Nanobody design against a bacterial PIN family toxin

Target, the toxin component of a toxin-antitoxin system: MGKETKEGLRVVLDTNVFVSALLFRGETAKLVRWWQEGKIVPVVTGETYDELVTALKYPKFKLSAEESKAVMNEEVLPYIDVIEVTHPVKGTSPDPDDDKFLSCAVSGKTTYLVTGDKGLLSLGQYRGLRITGVREFIEKMEKK

Starting nanobody (VHH): EVQLVESGGGLVQAGGSLRLSCVASGIDIEDDRLAWYRQPPGNERDWVATIIFQSTLYADSVKGRFTVSRDNAKNTLYLQMNSLEPEDTATYYCWDLQHDIWGQGTLVTVSS

Modelled complex:
Amino acid sequence: MGKETKEGLRVVLDTNVFVSALLFRGETAKLVRWWQEGKIVPVVTGETYDELVTALKYPKFKLSAEESKAVMNEEVLPYIDVIEVTHPVKGTSPDPDDDKFLSCAVSGKTTYLVTGDKGLLSLGQYRGLRITGVREFIEKMEKK
Amino acid sequence: EVQLVESGGGLVQAGGSLRLSCVASGIDIEDDRLAWYRQPPGNERDWVATIIFQSTLYADSVKGRFTVSRDNAKNTLYLQMNSLEPEDTATYYCWDLQHDIWGQGTLVTVSS
């Protein structure tokens, strides 16, 4: 008798990757289909969730407040795993504001941090976490 | 040349129905994020509905009455509007987020 909970690959997506997946077509949009199907489970903390909410409100995306709320409520919230930071990471990334994604990934027992940020990518790996770009991540998912 | 052209607006009595079309040319809208917005007379442009892949999202004021859909073979976005109310009177615009292109709009007038 095994564990009965759904097992998708646990991943952290940085805010730009999340926004790109939600709003624009292209390779990154495959992530939305995969989390809807349970193939991946995006993991967030309160802090990274709030950053996503804020980013969807940026004027350049031209979303109404009601539309951005609908995106979060219907396309994000049902599929994510919201966790608390239990293993904070500080001073590791070149930009301290990016440590929140590492803290999320370590605390959430994730395999991948998917990002386009060159600073995070320069780390390569961190305590068994693989830090990878979107294209590389998609290629790995489609090969196995 | 790239453009979106809305059609199907007109005068309808309260409780009636209309179907709006938004035809894209010069671009392929398959899998694009597409939306309907409306601008009531003298007011700001308001979000109505969005389609992304297989998902549809609706403003609370139209939920249950309006349906957005896409026909990729015709490169066209639709908005089926049922149980129309005078408050639905507006110019309706389609928008392709991927290309950041708006149509010119089609006027819907709902009379009491």

The site comprised two helical stretches of the target, around L22 to A29 and E66 to E75, and the loops carrying F24, R25 and K62. Initially, the binder's CDR1 engaged target R25, CDR2 and nearby framework residues lay along the acidic helix bearing E67, and CDR3 reached L23, R25 and K62. Residues are numbered sequentially along each chain, not by an antibody scheme. All structures and binding effects here came from a prediction model, and none from a laboratory test. Each step edited the incumbent, the best design up to that point, and was compared with it.

Step 1, W95L in CDR3, was predicted to be damaging. The tryptophan had rested against target K62, whereas leucine made no lasting contact, and binder D100 also stopped packing against that lysine. A broad ring probably covered the lysine's hydrocarbon stem in a way the smaller side chain could not. W95 was kept.

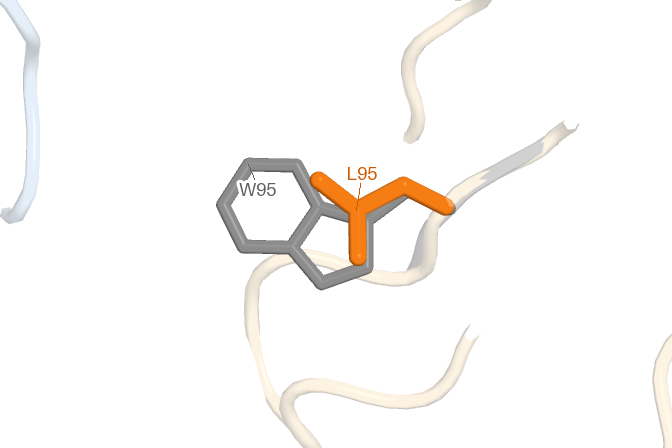
W95L with the old binder overlaid on the new pose; close-ups show the old side chain in gray, the new in orange and target residues in blue, though none is near enough here. The close-ups each come from a single predicted structure, whose polar contacts are dashed; some don't hold up in repeat predictions, and the text doesn't count them.

Step 2 made I29V in CDR1, and predicted affinity was far lower. Isoleucine had only grazed target R25, and valine had no stable contact. Binder D31 and F53 gained contacts with R25, but binder R33 lost its salt bridge to target E67 and binder D60 its backbone hydrogen bond to E66. So large a cost for one methylene group suggested that I29 supported the loop's shape, although its own contacts did not explain the result. The edit was dropped.

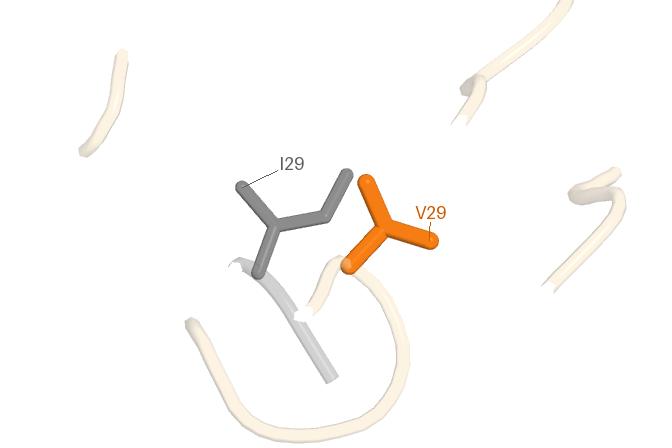
I29V with the old binder overlaid on the new pose and no target residue close enough to draw.

With T50L in CDR2, step 3, the modelled interaction got weaker. Threonine's hydrogen bond to target E67 gave way to leucine packing against target L63 and E67. Binder R33 lost its salt bridge to E67 too, and the contacts of target R25 shifted from binder E30 and D32 to D31 and F53. Placing a hydrocarbon beside a carboxylate that had lost polar partners was a likely cost. T50 stayed.

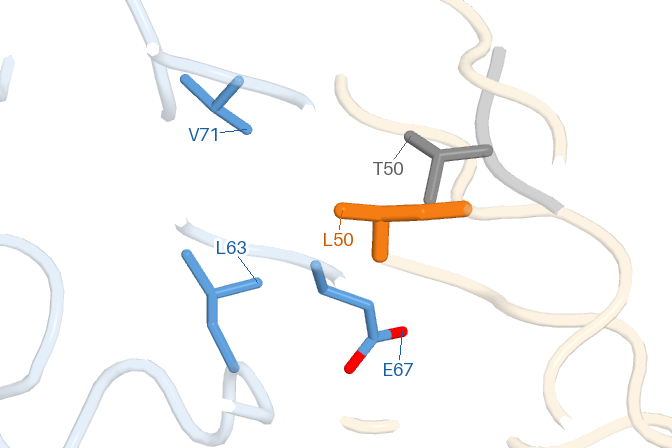
T50L beside target L63, E67 and V71.

Step 4 combined T50Q+L57K in CDR2 with L97T in CDR3 and scored far below the incumbent in the calculation. The model could not place this variant reliably. The edits lengthened the partner of target E67, put a charge where leucine had covered A70, V71 and E74, and shrank the residue touching L23. Their effects could not be separated, and none was retained.

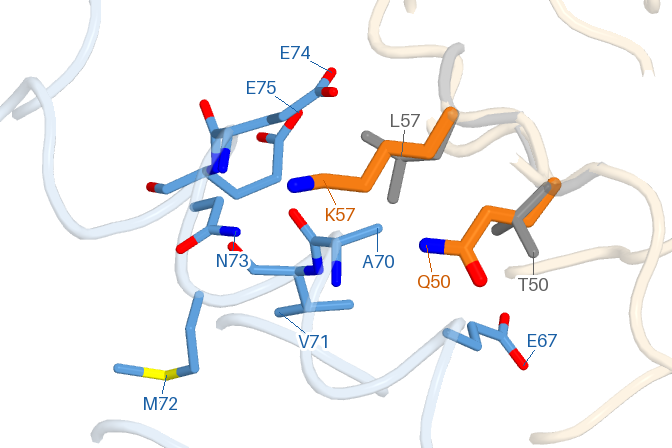
L57K and T50Q overlaid on the earlier design's pose, with target E67 and A70 through E75.

Step 5 combined I52L+L57F in CDR2 with L97F in CDR3 and was predicted to be advantageous. Binder I52 had just brushed target L22, while L52 packed against L23. F57 kept the leucine's contacts with target A70, V71 and E74 and extended to E75. F97 exchanged L23 for target F24, F61 and K62. Binder R33 also gained a hydrogen bond to the F61 backbone, while Y37 lost its bond to target E67 and D100 its packing on K62. Fuller coverage of nonpolar surface plausibly helped, but this step could not credit any single edit. The variant became the incumbent.

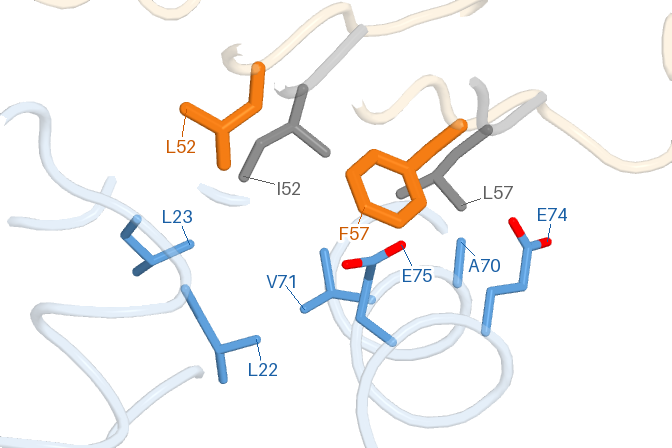
L57F and I52L with target L22, L23, A70, V71, E74 and E75.

Step 6, the reversal F97L, was disfavored by the calculation. Leucine retained target K62 but reached neither F24 nor F61, and binder Q98 no longer packed against target R25. This isolated a contribution from F97, probably its ring meeting the target's two phenylalanines, and it remained in the design.

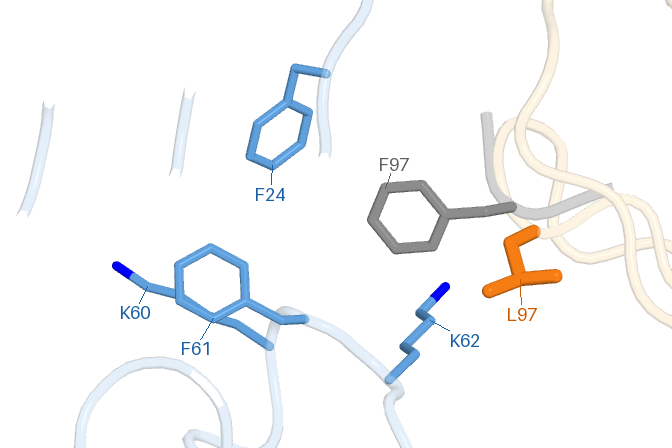
F97L near target F24, K60, F61 and K62.

D32N in CDR1, step 7, was predicted to be tolerated, ranking about level with the incumbent. The salt bridge to target R25 dwindled to a marginal contact. Binder D31 began packing against R25 and Q98 ceased to. The charge at position 32 thus seemed dispensable in this background, perhaps because its neighbor compensated. With no gain, D32 was retained.

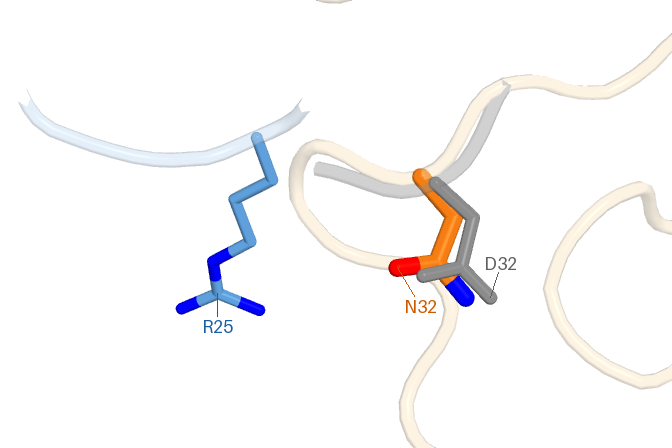
D32N next to target R25.

Step 8 introduced D100N in CDR3, and predicted affinity was higher. The aspartate's salt bridge with target K62 became a packing contact from the neutral amide. Binder D31 took over the R25 salt bridge from D32 and packed against that arginine, while F53 left target A29 and S55 lost its hydrogen bond to target E75. These contacts did not readily explain the gain, though an exposed salt bridge often contributes little once the cost of shedding water is paid. N100 was carried forward.

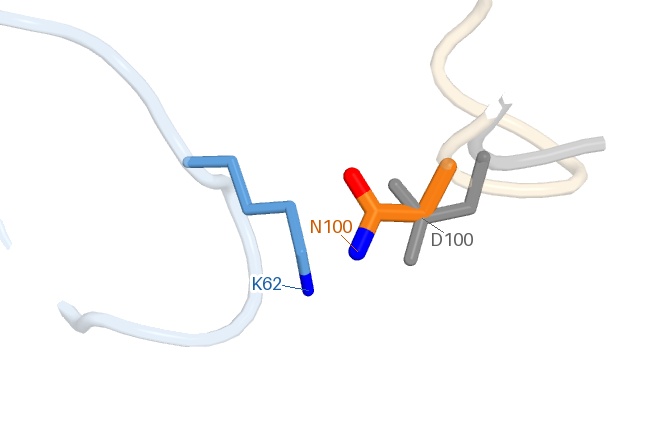
D100N next to target K62.

In step 9, R33H in the binder's CDR1 made the modelled interaction much weaker. The arginine had been hydrogen-bonded to the backbone of target F61 and K62, and the histidine variant had no dependable pose. Arginine's long reach and multiple donors suit backbone carbonyls, which a short ring probably could not serve. Binder R33 was kept.

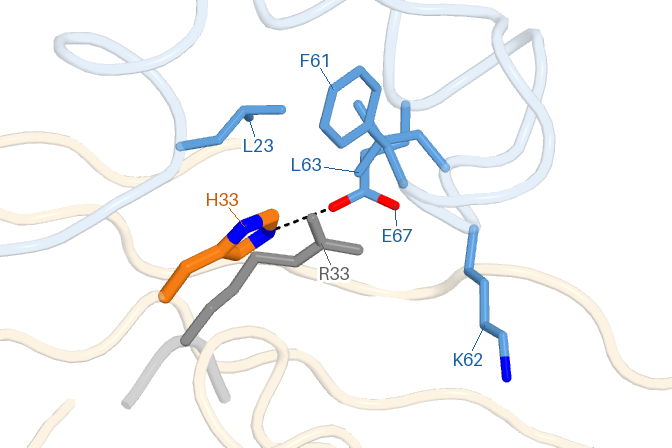
Binder R33H with target L23, F61, K62, L63 and E67.

F97H, step 10, was strongly disfavored by the calculation. Like leucine before it, histidine touched target K62 but lost F24 and F61. Binder R33 also lost its bond to the K62 backbone and Q54 its contact with target V32, although S55 regained E75 and the R25 salt bridge returned to binder D32. Together the two substitutions suggested that position 97 needed both size and nonpolar character, so F97 stayed.

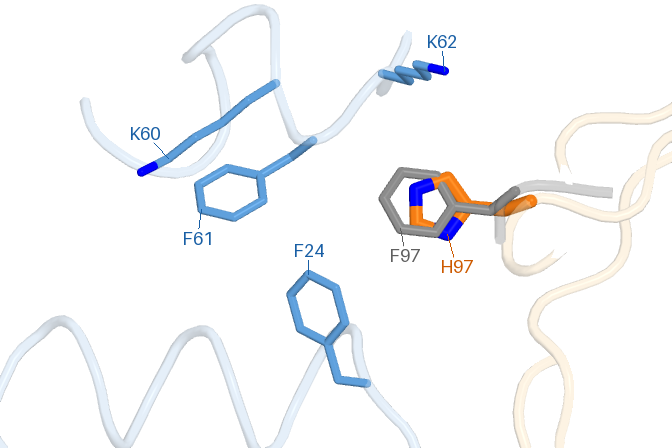
F97H near target F24, K60, F61 and K62.

For step 11, D31R in CDR1, predicted affinity was lower. The new arginine still packed against target R25, but a salt bridge had been replaced by neighboring positive charges, a likely penalty. CDR2 contacts changed as well: F53 moved from target F24 to A29, S55 bonded to E75, and Q54 lost target V32 and Q36. The edit was discarded.

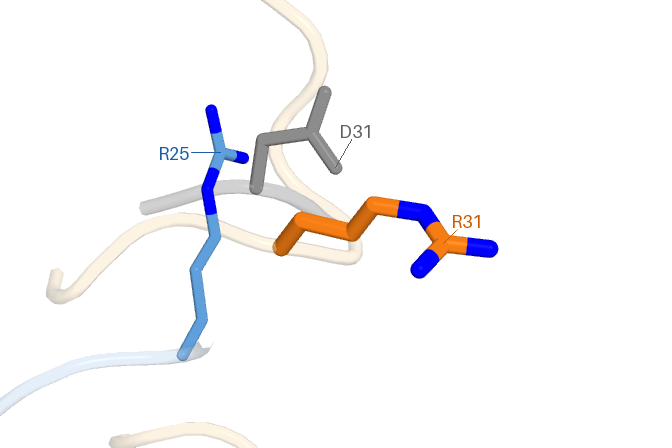
D31R next to target R25.

Step 12, F53P in CDR2, scored above the incumbent in the calculation. Phenylalanine had lain against target F24 and R25, and proline sat against R25 and A29. Binder Q54 gained packing on target R33, and S55 recovered its hydrogen bond to E75. The R25 salt bridge passed from binder D31 to D32, and N100 stopped packing against target K62. The compact, rigid proline may have settled the loop so that its neighbors fitted better. This variant became the incumbent.

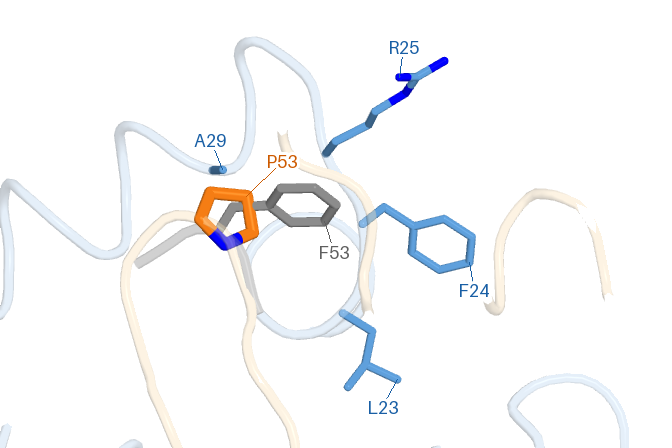
F53P with target L23, F24, R25 and A29.

The CDR1 edit D32S, step 13, was predicted to be damaging. Serine offered target R25 a hydrogen bond in place of the salt bridge. Binder R33 gained a salt bridge to target E67, but N100 lost a hydrogen bond to K62. Since asparagine had been tolerated earlier, lost charge was not a complete explanation; serine's shorter reach or the changed background may have mattered. D32 was kept.

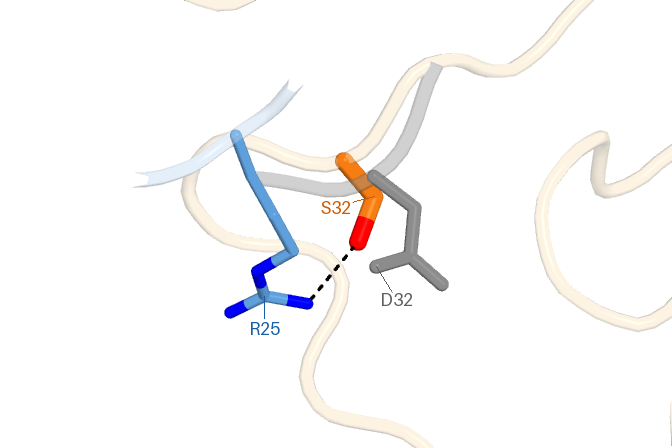
D32S next to target R25.

Step 14 joined D28H+R33V in CDR1 with L52F in CDR2, and the modelled interaction got far weaker. No trustworthy pose emerged. Binder D28 had been only lightly in contact with target R25, binder R33 had bonded to the F61 and K62 backbone, and L52 had packed against L23. Valine cannot make those side-chain hydrogen bonds, which fitted the R33H result, but the other edits could also have contributed. All were dropped.

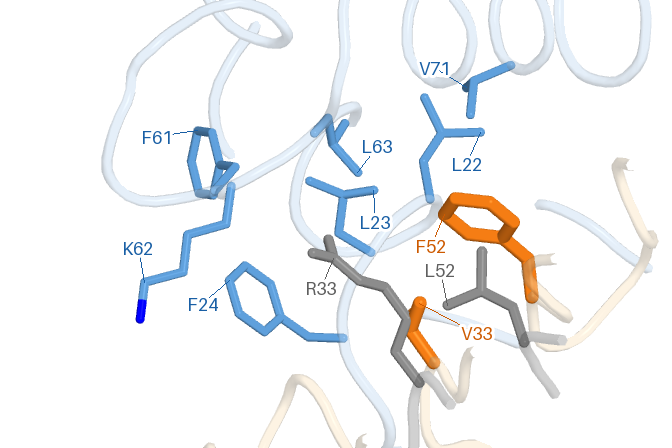
Binder L52F and R33V with target L22, L23, F24, F61, K62, L63 and V71.

Step 15, R33N in CDR1 with T50P+P53S in CDR2, was predicted to be severely damaging. Its placement on the target was also uncertain. The edits shortened the binder's link to the F61 and K62 backbone, removed the hydroxyl serving target E67, and replaced the proline against R25 and A29. No single cause could be assigned, and the incumbent stood.

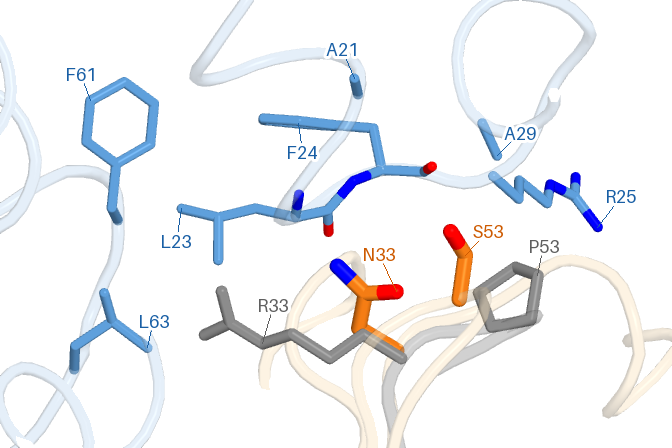
Binder R33N and P53S overlaid on the earlier design's pose, with target A21, L23, F24, R25, A29, F61 and L63.

The best design overall came from step 12 and carried I52L+F53P+L57F+L97F+D100N. It was predicted to be far better than the start, with a confidently modelled interface.

Final nanobody: EVQLVESGGGLVQAGGSLRLSCVASGIDIEDDRLAWYRQPPGNERDWVATILPQSTFYADSVKGRFTVSRDNAKNTLYLQMNSLEPEDTATYYCWDFQHNIWGQGTLVTVSS

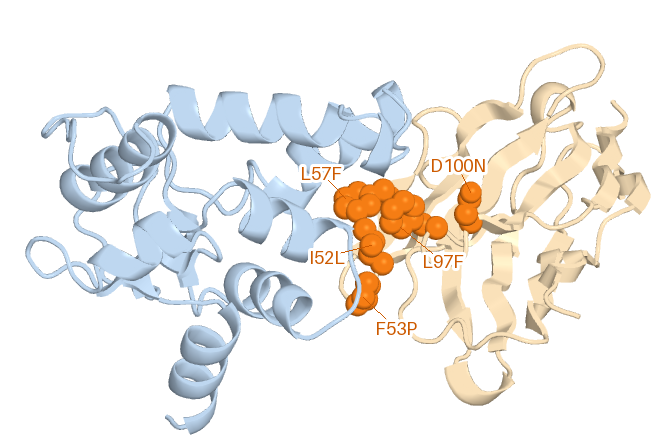
The final complex, with the target in pale blue, the binder in pale orange and side chains that differ from the start as orange spheres.

Against this target, the predictions favored large nonpolar rings in the binder's CDR3: F97 against target F24, F61 and K62, and W95 against K62, with neutral N100 preferred to aspartate alongside. They favored arginine at binder position 33 to reach the F61 and K62 backbone, a small hydrogen-bonding T50 for target E67, and acidic D31 and D32 around R25, with I29 intact. In CDR2, compact P53 suited target R25 and A29. Binder L52 against L23 and F57 along the A70 to E75 helix belonged to a favored combination, though neither was tested alone. The calculations argued against smaller or more polar residues at binder position 97, leucine at 50 or 95, valine at 29, serine at 32, a positive charge at 31, and replacing the arginine at 33.